# Shaping an antibody interface against a bacterial DUF4911 domain-containing protein

The surface covered by the binder comprised two helical stretches and a nearby strand of a bacterial DUF4911 domain-containing protein. The binder was an antibody Fv whose heavy chain spanned both helical stretches, while its light chain reached from the first towards the strand. All structures and binding outcomes described here were computed predictions, and none was measured experimentally.

Target sequence: MFYNEYAMIIYVKLKDPSNTVYFQSIIGTYSHLAWTRTEDAKEGLIKIISTNERVDEVKELLRNLKDEIEFEEVKI

Starting design: VH: EVKLQESGPSLVKPSQTLSLTCSVTGDSIRRYAISWIRQFPGNRLEYMGFVLYGGLTNYNPSLKSRISITRDTSKNQYYLDLNSVTTEDTAVYYCANFPFIYWGQGTTVTVSS VL: DIELTQSPATLSVTPGNSVSISCRASQSINFNNEIDLLFWYQQKSHESPRLLIKYATTLQSGIPSRFSGSGSGTDFTLSINSVETEDLAVYFCQQIVDDGFTFGGGTKLEIK

Folding the sequences together gives this model.
């Protein structure tokens, strides 16, 4: 049996774009789960790159962050 | 505005668990990730860990085997448990938000027989 | 863990003069090639640390403009222009890139 690991991408949009660095700093403390990239600083759009094996843990982290930072998952 | 206050015993015996509380008061709208930092004699600062408001934790790898950070959001209190202490755990213990803007006054804990 | 080395360990300065404090990281603390996750704190005697500079260069709200931060990657500087007697303190840098969130060893600023 061969396992296929592949990238999983989540886009989030921060209500307050000034929280972009704070948001990414929290994700950075869990860098084994995901990588991030600012897609649009003015709109607070952030791309989160994980894997099929880790994405559920990333979603749990995002769920925890919603108590502190207003954002929504968006489709691109 | 937001105020953080550490509380707990000032003296703990070796091999016991150090338990501290951080009480967060003030501006009632903001929900904080709370960190614990300690300062040893001689001024060296060490980050211990944080807990998100939602409960997920991050710990300094040097402490991961003996630290637990939890919270009770209904009381706006955050807790530090450090197991199996030695005299080398003698320090001033601070709570702070993440990313370390608001700090408590600190509480001195001595580990001694 | 990423180690932070501060220099000098102690500075003496006459009020009105300027000083610089160095913080060097053992590895880059630039996160995602976008921002340096380096912070500067002031700690006066018998007080808790106070945030001065966040993200290497951004002055924290309420901090006097005579404080500034510069540098990138591994080499960072806190500058204090026209030092005042109230600036007597120990100054620390901190990184938050790896899980250690390590602090520098501190620089004691003394006023002559």
């Amino acid at each position: 049996m061969f396992y296929n690991e592949y990238a999983m991408i989540i886009y989030v949009k921060l209500k307050d774009p000034s929280n972009t660095v704070y948001f990414q700093s929290i994700i950075g403390t869990y860098s084994h789960l995901a990588w991030t990239r600012t897609e649009d600083a003015k709109e607070g759009l952030i791309k989160i790159i994980s894997t099929n094996e880790r994405v559920d843990e990333v979603k749990e982290l995002l769920r925890n962050l919603k108590d502190e930072i207003e954002f929504e998952e968006v489709k691109i | 505005e937001v105020k953080l206050q550490e509380s707990g015993p000032s003296l703990v015996k070796p091999s016991q668990t150090l338990s501290l509380t951080c009480s967060v008061t003030g501006d009632s709208i903001r929900r904080y990730a709370i960190s614990w930092i300690r300062q040893f004699p001689g001024n060296r600062l060490e980050y211990m860990g944080f807990v998100l408001y939602g409960g997920l934790t991050n710990y300094n790898p040097s402490l991961k085997s003996r630290i637990s950070i939890t919270r009770d959001t209904s009381k706006n209190q955050y807790y530090l448990d450090l197991n199996s202490v030695t005299t080398e755990d003698t320090a001033v213990y601070y709570c702070a938000n993440f990313p370390f803007i608001y700090w408590g006054q600190g509480t001195t804990v001595t580990v001694s027989s | 863990d990423i180690e932070l080395t501060q220099s000098p360990a102690t500075l003496s300065v006459t009020p009105g003069n300027s000083v610089s404090i160095s913080c060097r990281a053992s590895q880059s603390i630039n996160f995602n090639n976008e921002i340096d996750l380096l912070f500067w704190y002031q700690q006066k005697s018998h007080e808790s640390p106070r945030l001065l500079i966040k993200y290497a260069t951004t002055l924290q709200s309420g901090i006097p403009s005579r404080f500034s931060g510069s540098g990138s990657g591994t080499d960072f500087t806190l500058s204090i222009n026209s030092v005042e007697t109230e600036d007597l303190a120990v100054y620390f840098c901190q990184q938050i890139v790896d899980d250690g969130f390590t602090f520098g060893g501190g620089t004691k600023l003394e006023i002559k």

Residues are numbered sequentially along each chain, without an antibody numbering scheme. Binder residues are marked heavy or light, and unmarked residues belong to the target. Each mutant was made from, and compared with, the incumbent, meaning the best design up to that point.

## 1. Heavy F98I and light N32Y

Heavy F98 lay against Y22 and I26, and light N32 touched W35 and hydrogen-bonded to T36. Predicted binding was far weaker. The mutant could not be placed reliably on the target, so its contacts offered no explanation.

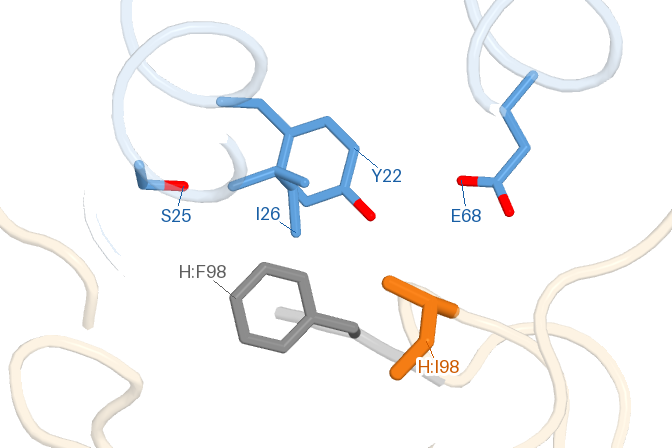
Heavy F98I near Y22 and I26, with the old side chain gray, the new one orange and target residues blue. The close-ups each come from a single predicted structure, whose polar contacts are dashed; the text counts only contacts that most of the models share.

## 2. Light D99H

Light D99 only grazed T29. Predicted affinity rose with histidine, and the mutant became the incumbent. The new side chain merely brushed H32, so the contacts explained little, although removing a negative charge may have helped.

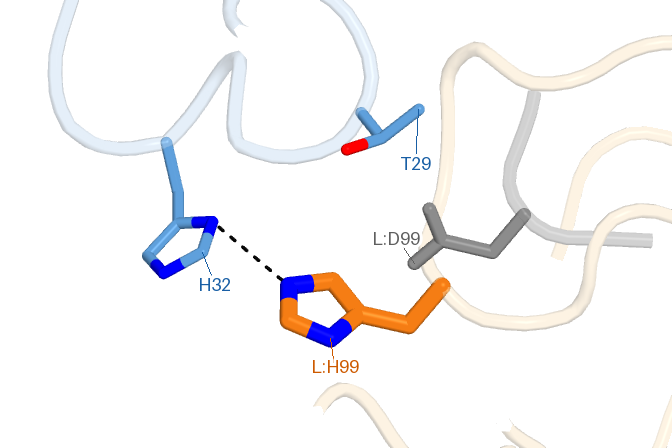
Light D99H beside T29 and H32.

## 3. Heavy F98Y

Heavy F98 contacted I26 and T29 and made a backbone hydrogen bond to Y22. Adding a hydroxyl was predicted to be harmless, but the incumbent stayed. Tyrosine rested on Y22 and I26 and hydrogen-bonded to S25, suggesting that the retained ring mattered more than the extra bond.

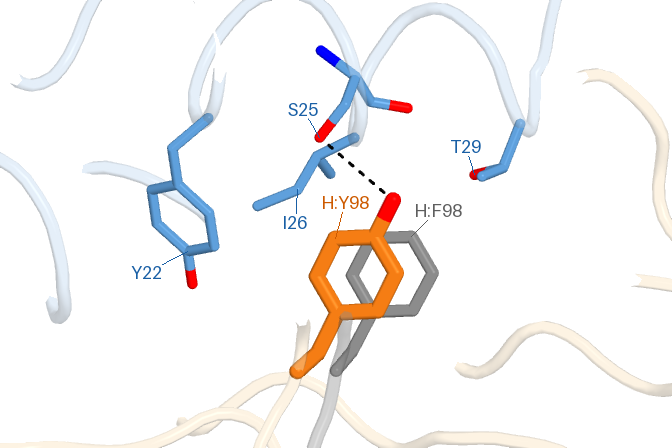
Heavy F98Y among Y22, S25, I26 and T29.

## 4. Light Y55N

Light Y55 covered V21 and S25. Asparagine was predicted to be harmful and was discarded. It scarcely reached V21, probably because a short polar amide covers a hydrophobic valine less well than a broad ring does.

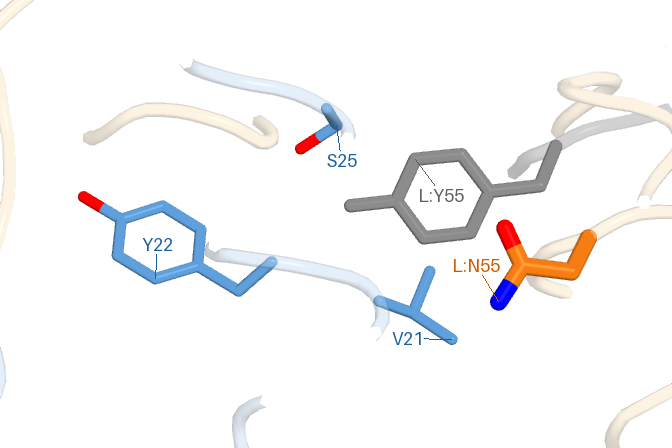
Light Y55N near V21, Y22 and S25.

## 5. Light F31L and light F101N

Light F31 lay against I27, G28 and S31, and light F101 against T29. Predicted binding was stronger, and both edits were carried forward. Light L31 settled on Q24 and G28, light N101 made no lasting contact, and heavy L52 gained contact with N64. Less bulk may have let the Fv sit better, but neither edit was tested alone.

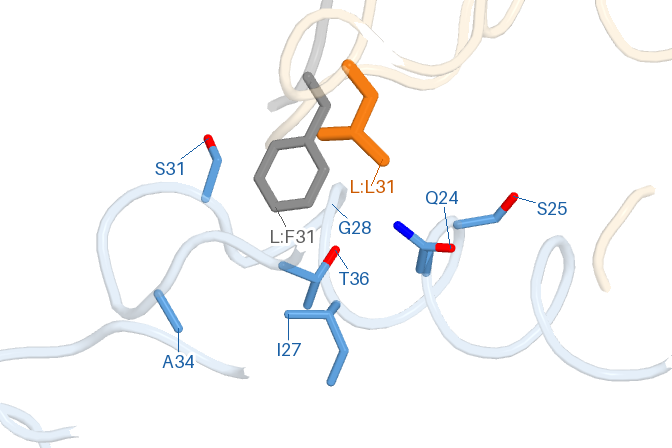
Light F31L near Q24, I27, G28 and S31.

## 6. Heavy T57M and light N32H

Heavy T57 hydrogen-bonded through its backbone to Y30, while light N32 touched W35 and bonded to T36. Predicted affinity hardly moved, and neither edit was kept. Heavy M57 only skimmed Y30, whereas light H32 met S31 and W35 and formed backbone hydrogen bonds to T36 and R37. Gains and losses plausibly cancelled.

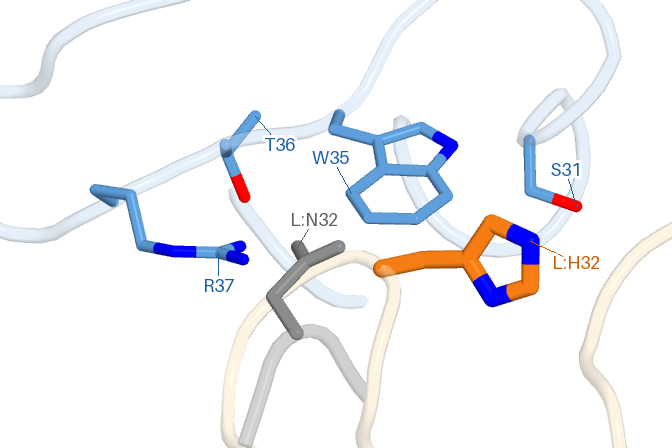
Light N32H beside S31, W35, T36 and R37.

## 7. Heavy Y32L, heavy Y53F, heavy F98L and light Y55R

Heavy Y32 grazed E68, heavy Y53 rested on D67 and E68, heavy F98 contacted Y22, S25, I26 and T29, and light Y55 covered V21. Predicted affinity fell steeply, and the incumbent stood. No dependable complex emerged. Removing rings from the first helix was a possible cause, though the edits could not be separated.

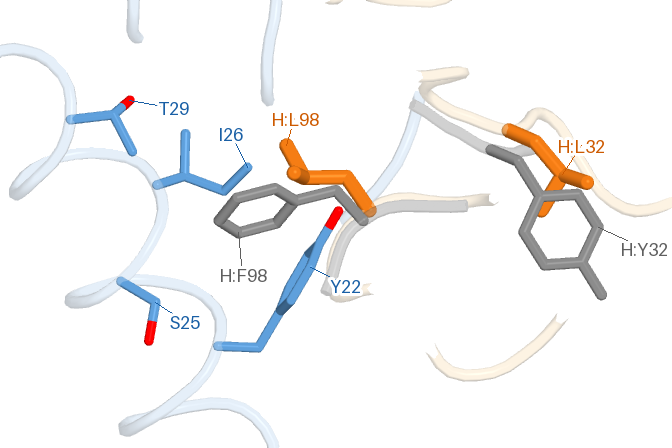
Heavy F98L and heavy Y32L laid onto the earlier design's pose, with Y22, S25, I26 and T29.

## 8. Light N32G and light D98N

Light N32 engaged W35 and T36, and light D98 hydrogen-bonded to S31. The pair was predicted to be harmless but was not adopted. Light G32 kept only faint contacts, while light N98 formed a bond between its backbone and that of G28, and light L31 reached W35. The original side-chain hydrogen bonds thus appeared replaceable.

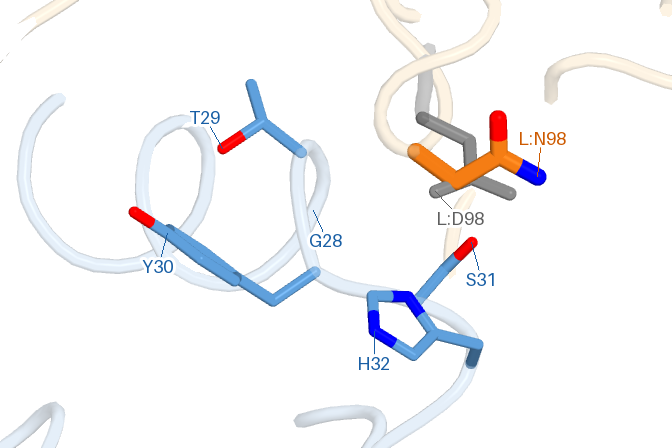
Light D98N near G28, T29 and S31.

## 9. Heavy F50V and heavy F98T

Heavy F50 sat against T29 and Y30, and heavy F98 against Y22, S25, I26 and T29. The mutant was dropped, its predicted binding being much weaker. Heavy V50 hardly reached Y30, and heavy T98 touched I26 and made a backbone bond to Y22. Heavy L52 also lost I26 and L65, suggesting that the smaller residues loosened the hydrophobic centre.

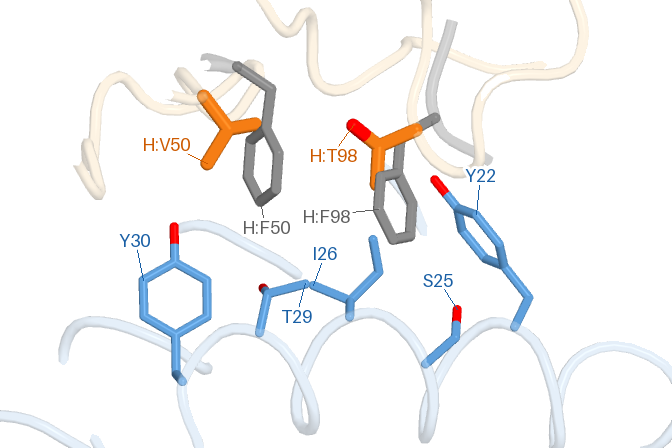
Heavy F98T and heavy F50V with Y22, I26, T29 and Y30.

## 10. Heavy F98S and light N32Q

Heavy F98 lay along the helix from Y22 to T29, and light N32 held W35 and T36. Together the edits were predicted to be very harmful, and both were rejected. Heavy S98 only brushed Y22 and I26, as light Q32 did W35 and T36. Serine probably left the ring's space unfilled, although its effect was not isolated.

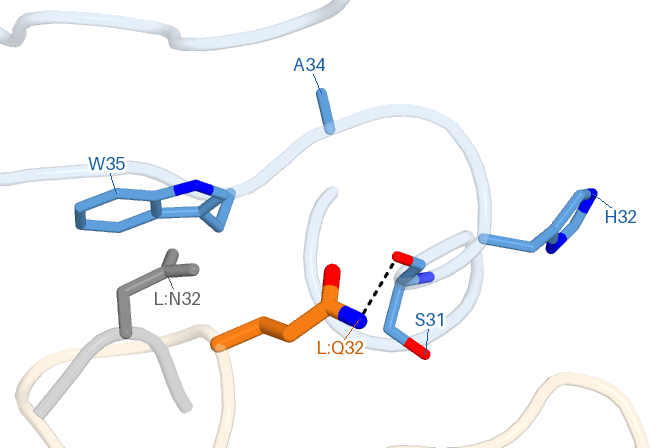
Light N32Q near S31 and W35, with the old binder laid onto the new pose.

## 11. Heavy N58Q and light Y55R

Heavy N58 hydrogen-bonded to the backbone of T29, and light Y55 covered V21. A large fall in predicted affinity left the incumbent in place. Heavy Q58 lay on Y30 without that bond, light R55 still touched V21, and light N32 lost T36. Either an overlong amide or a charge beside valine could have been responsible.

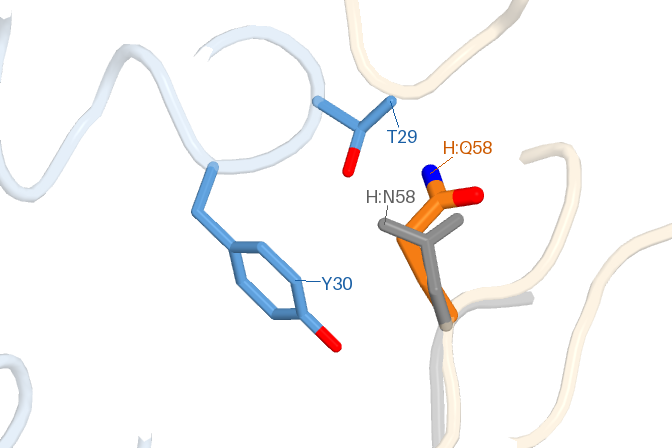
Heavy N58Q beside T29 and Y30.

## 12. Heavy F100P, light E34D, light D98N and light H99A

Light E34 hydrogen-bonded to Q24 and T38, and light D98 to S31, whereas heavy F100 and light H99 had no persistent partner. Predicted binding was essentially unchanged, and nothing was carried forward. Light D34 preserved the bonds to Q24 and T38, and light N98 bonded to the G28 backbone. The shorter acid apparently still had enough reach.

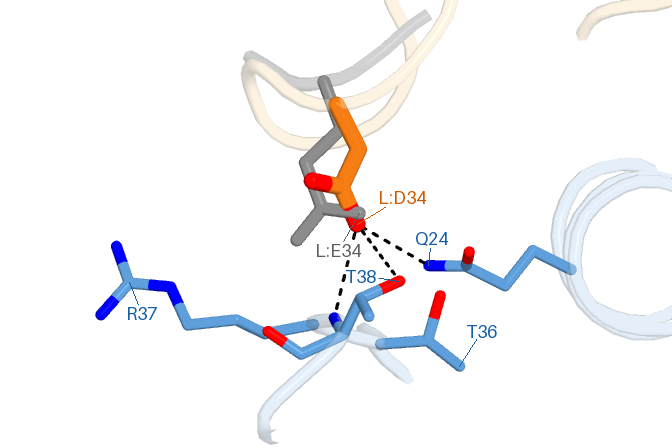
Light E34D near Q24, R37 and T38.

## 13. Heavy P99L and light N101L

Heavy P99 rested on Y22, while light N101 had no stable contact. With the two leucines predicted affinity rose, giving a new incumbent. Heavy L99 stayed on Y22, light L101 grazed T29, and heavy F50 gained I26. More nonpolar surface near the first helix may have helped, though the contribution of each edit remained unknown.

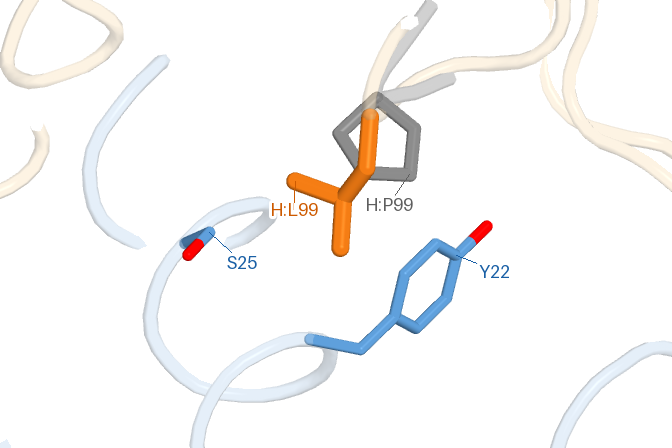
Heavy P99L beside Y22 and S25.

## 14. Light N32Q, light E34D, light H99S and light G100P

Light N32 bonded to T36, and light E34 to Q24 and T38. Light H99 skimmed T29, and light G100 lacked any regular contact. Predicted binding became stronger, and all four edits were retained. Light Q32 took over hydrogen bonding to Q24 and the T38 backbone and lay against R37, while light D34 disengaged. Light S99 settled on T29, and light P100 remained free of the target. Lengthening one side chain while shortening its neighbour may have allowed this exchange of roles.

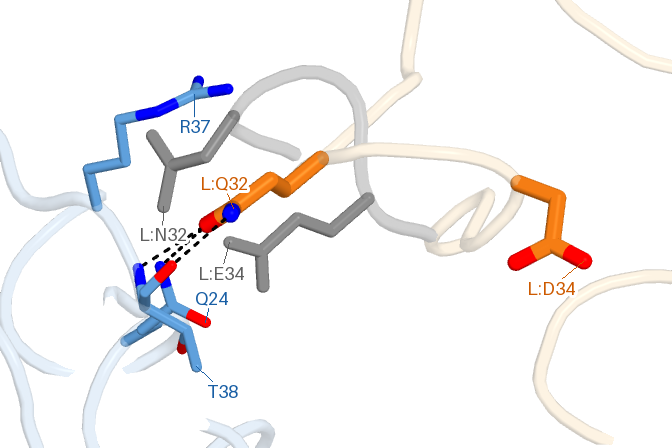
Light N32Q and light E34D near Q24, R37 and T38, with the old binder laid onto the new pose.

## 15. Heavy L99R and light I35V

Heavy L99 contacted Y22, and light I35 contacted V21. Predicted affinity fell sharply, so the incumbent remained. Both contacts survived and heavy R99 added a hydrogen bond to N19, but light L31 lost V21. Partly burying a charge, or thinning the cover over V21, may have cost more than the bond returned.

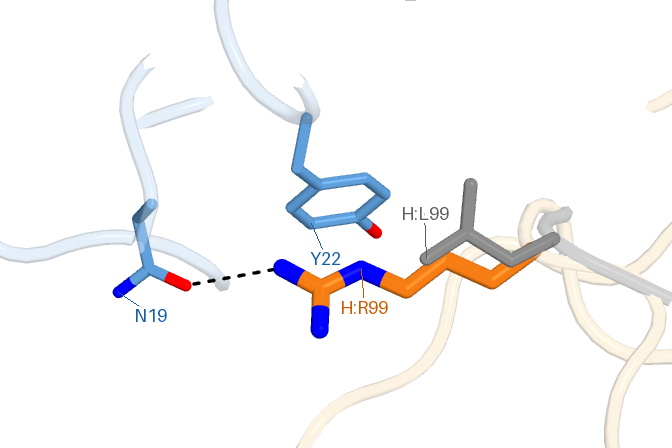
Heavy L99R beside N19 and Y22.

## 16. Heavy Y53F and light L31F

Heavy Y53 lay on D67 and E68, and light L31 on V21 and Q24. The combination was predicted to be severely harmful and was set aside. Heavy F53 kept the tyrosine's contacts, but light F31 and light I35 both lost V21. This pointed to the bulkier residue disturbing the light-chain loop, without excluding a role for the missing hydroxyl.

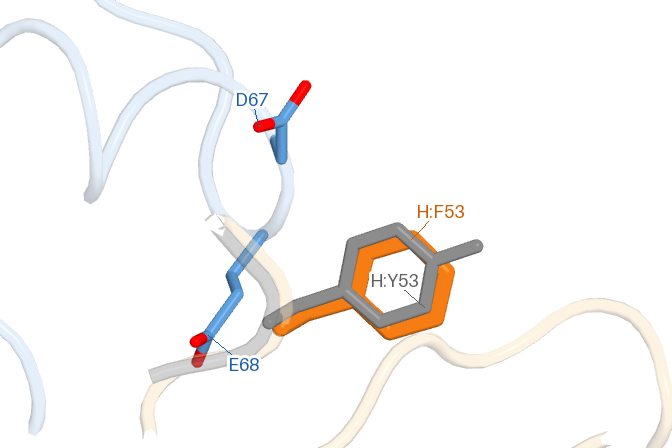
Heavy Y53F beside D67 and E68.

## 17. Heavy F98N, light I35L, light Y55F and light L101I

Heavy F98 contacted Y22, S25, I26 and T29, light I35 and light Y55 shared V21, and light L101 brushed T29. Predicted binding was far weaker, and no edit survived. The mutant's placement was too uncertain to read contacts. Asparagine at heavy 98 was the most drastic chemical change and hence a likely, though unproven, cause.

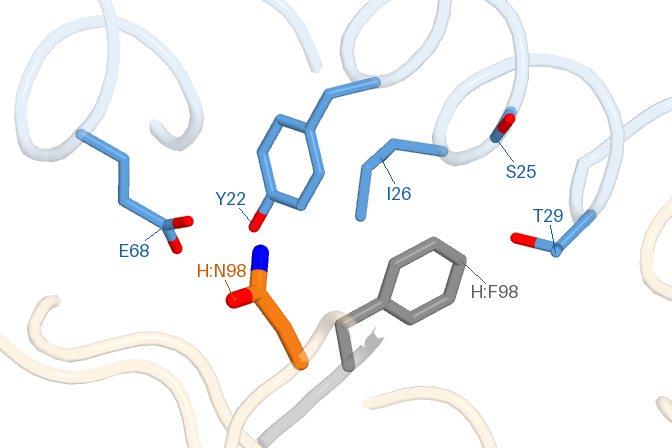
Heavy F98N laid onto the earlier design's pose, near Y22, S25, I26 and T29.

## 18. Heavy R31K and heavy F50G

Heavy R31 formed a salt bridge with D67, and heavy F50 covered T29 and Y30. Predicted affinity fell far below that of the incumbent, which was kept. Heavy K31 touched D67 without the bridge, heavy G50 made no sustained contact, and heavy T57 lost its bond to Y30. Both the missing ring and the broken ion pair could have contributed.

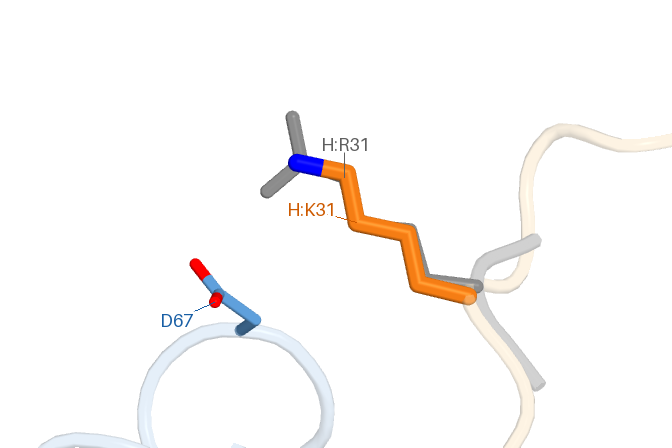
Heavy R31K beside D67.

## The final design and the preferences of the target

Mutant 14 was the best overall, with a confidently modelled interface and far stronger predicted binding than the start. It differed by heavy P99L and, in the light chain, F31L, N32Q, E34D, D99S, G100P and F101L.

Final design: VH: EVKLQESGPSLVKPSQTLSLTCSVTGDSIRRYAISWIRQFPGNRLEYMGFVLYGGLTNYNPSLKSRISITRDTSKNQYYLDLNSVTTEDTAVYYCANFLFIYWGQGTTVTVSS VL: DIELTQSPATLSVTPGNSVSISCRASQSINLQNDIDLLFWYQQKSHESPRLLIKYATTLQSGIPSRFSGSGSGTDFTLSINSVETEDLAVYFCQQIVDSPLTFGGGTKLEIK

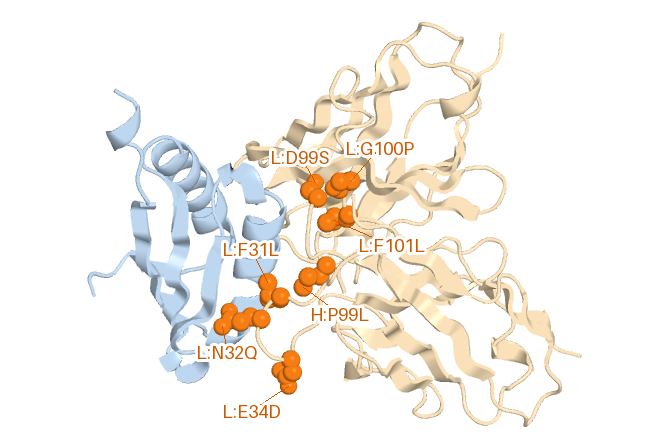
The final complex, with the target pale blue, the binder pale orange and side chains that differ from the start as orange spheres.

The predictions favored hydrophobic cover over the first helix. This meant phenylalanine or tyrosine at heavy 98 against Y22 and I26, a ring at heavy 50 against T29 and Y30, and leucine at heavy 99 on Y22. Around V21 they favored light Y55, accompanied by aliphatic light L31 and light I35. On the second helix, the best design retained heavy L52, heavy Y53 and heavy L56 for packing, and heavy R31 to pair with D67.

Polar contacts completed the modelled interface, with amides at heavy 58 for the T29 backbone and at light 32 for Q24 and T38. The light chain's hydrogen bonds tolerated considerable rearrangement. The predictions argued against nonaromatic residues at heavy 98, small ones at heavy 50, asparagine or arginine at light 55, arginine at heavy 99 and renewed bulk at light 31. Of these cautions, only the one against light Y55N rested on an isolated edit.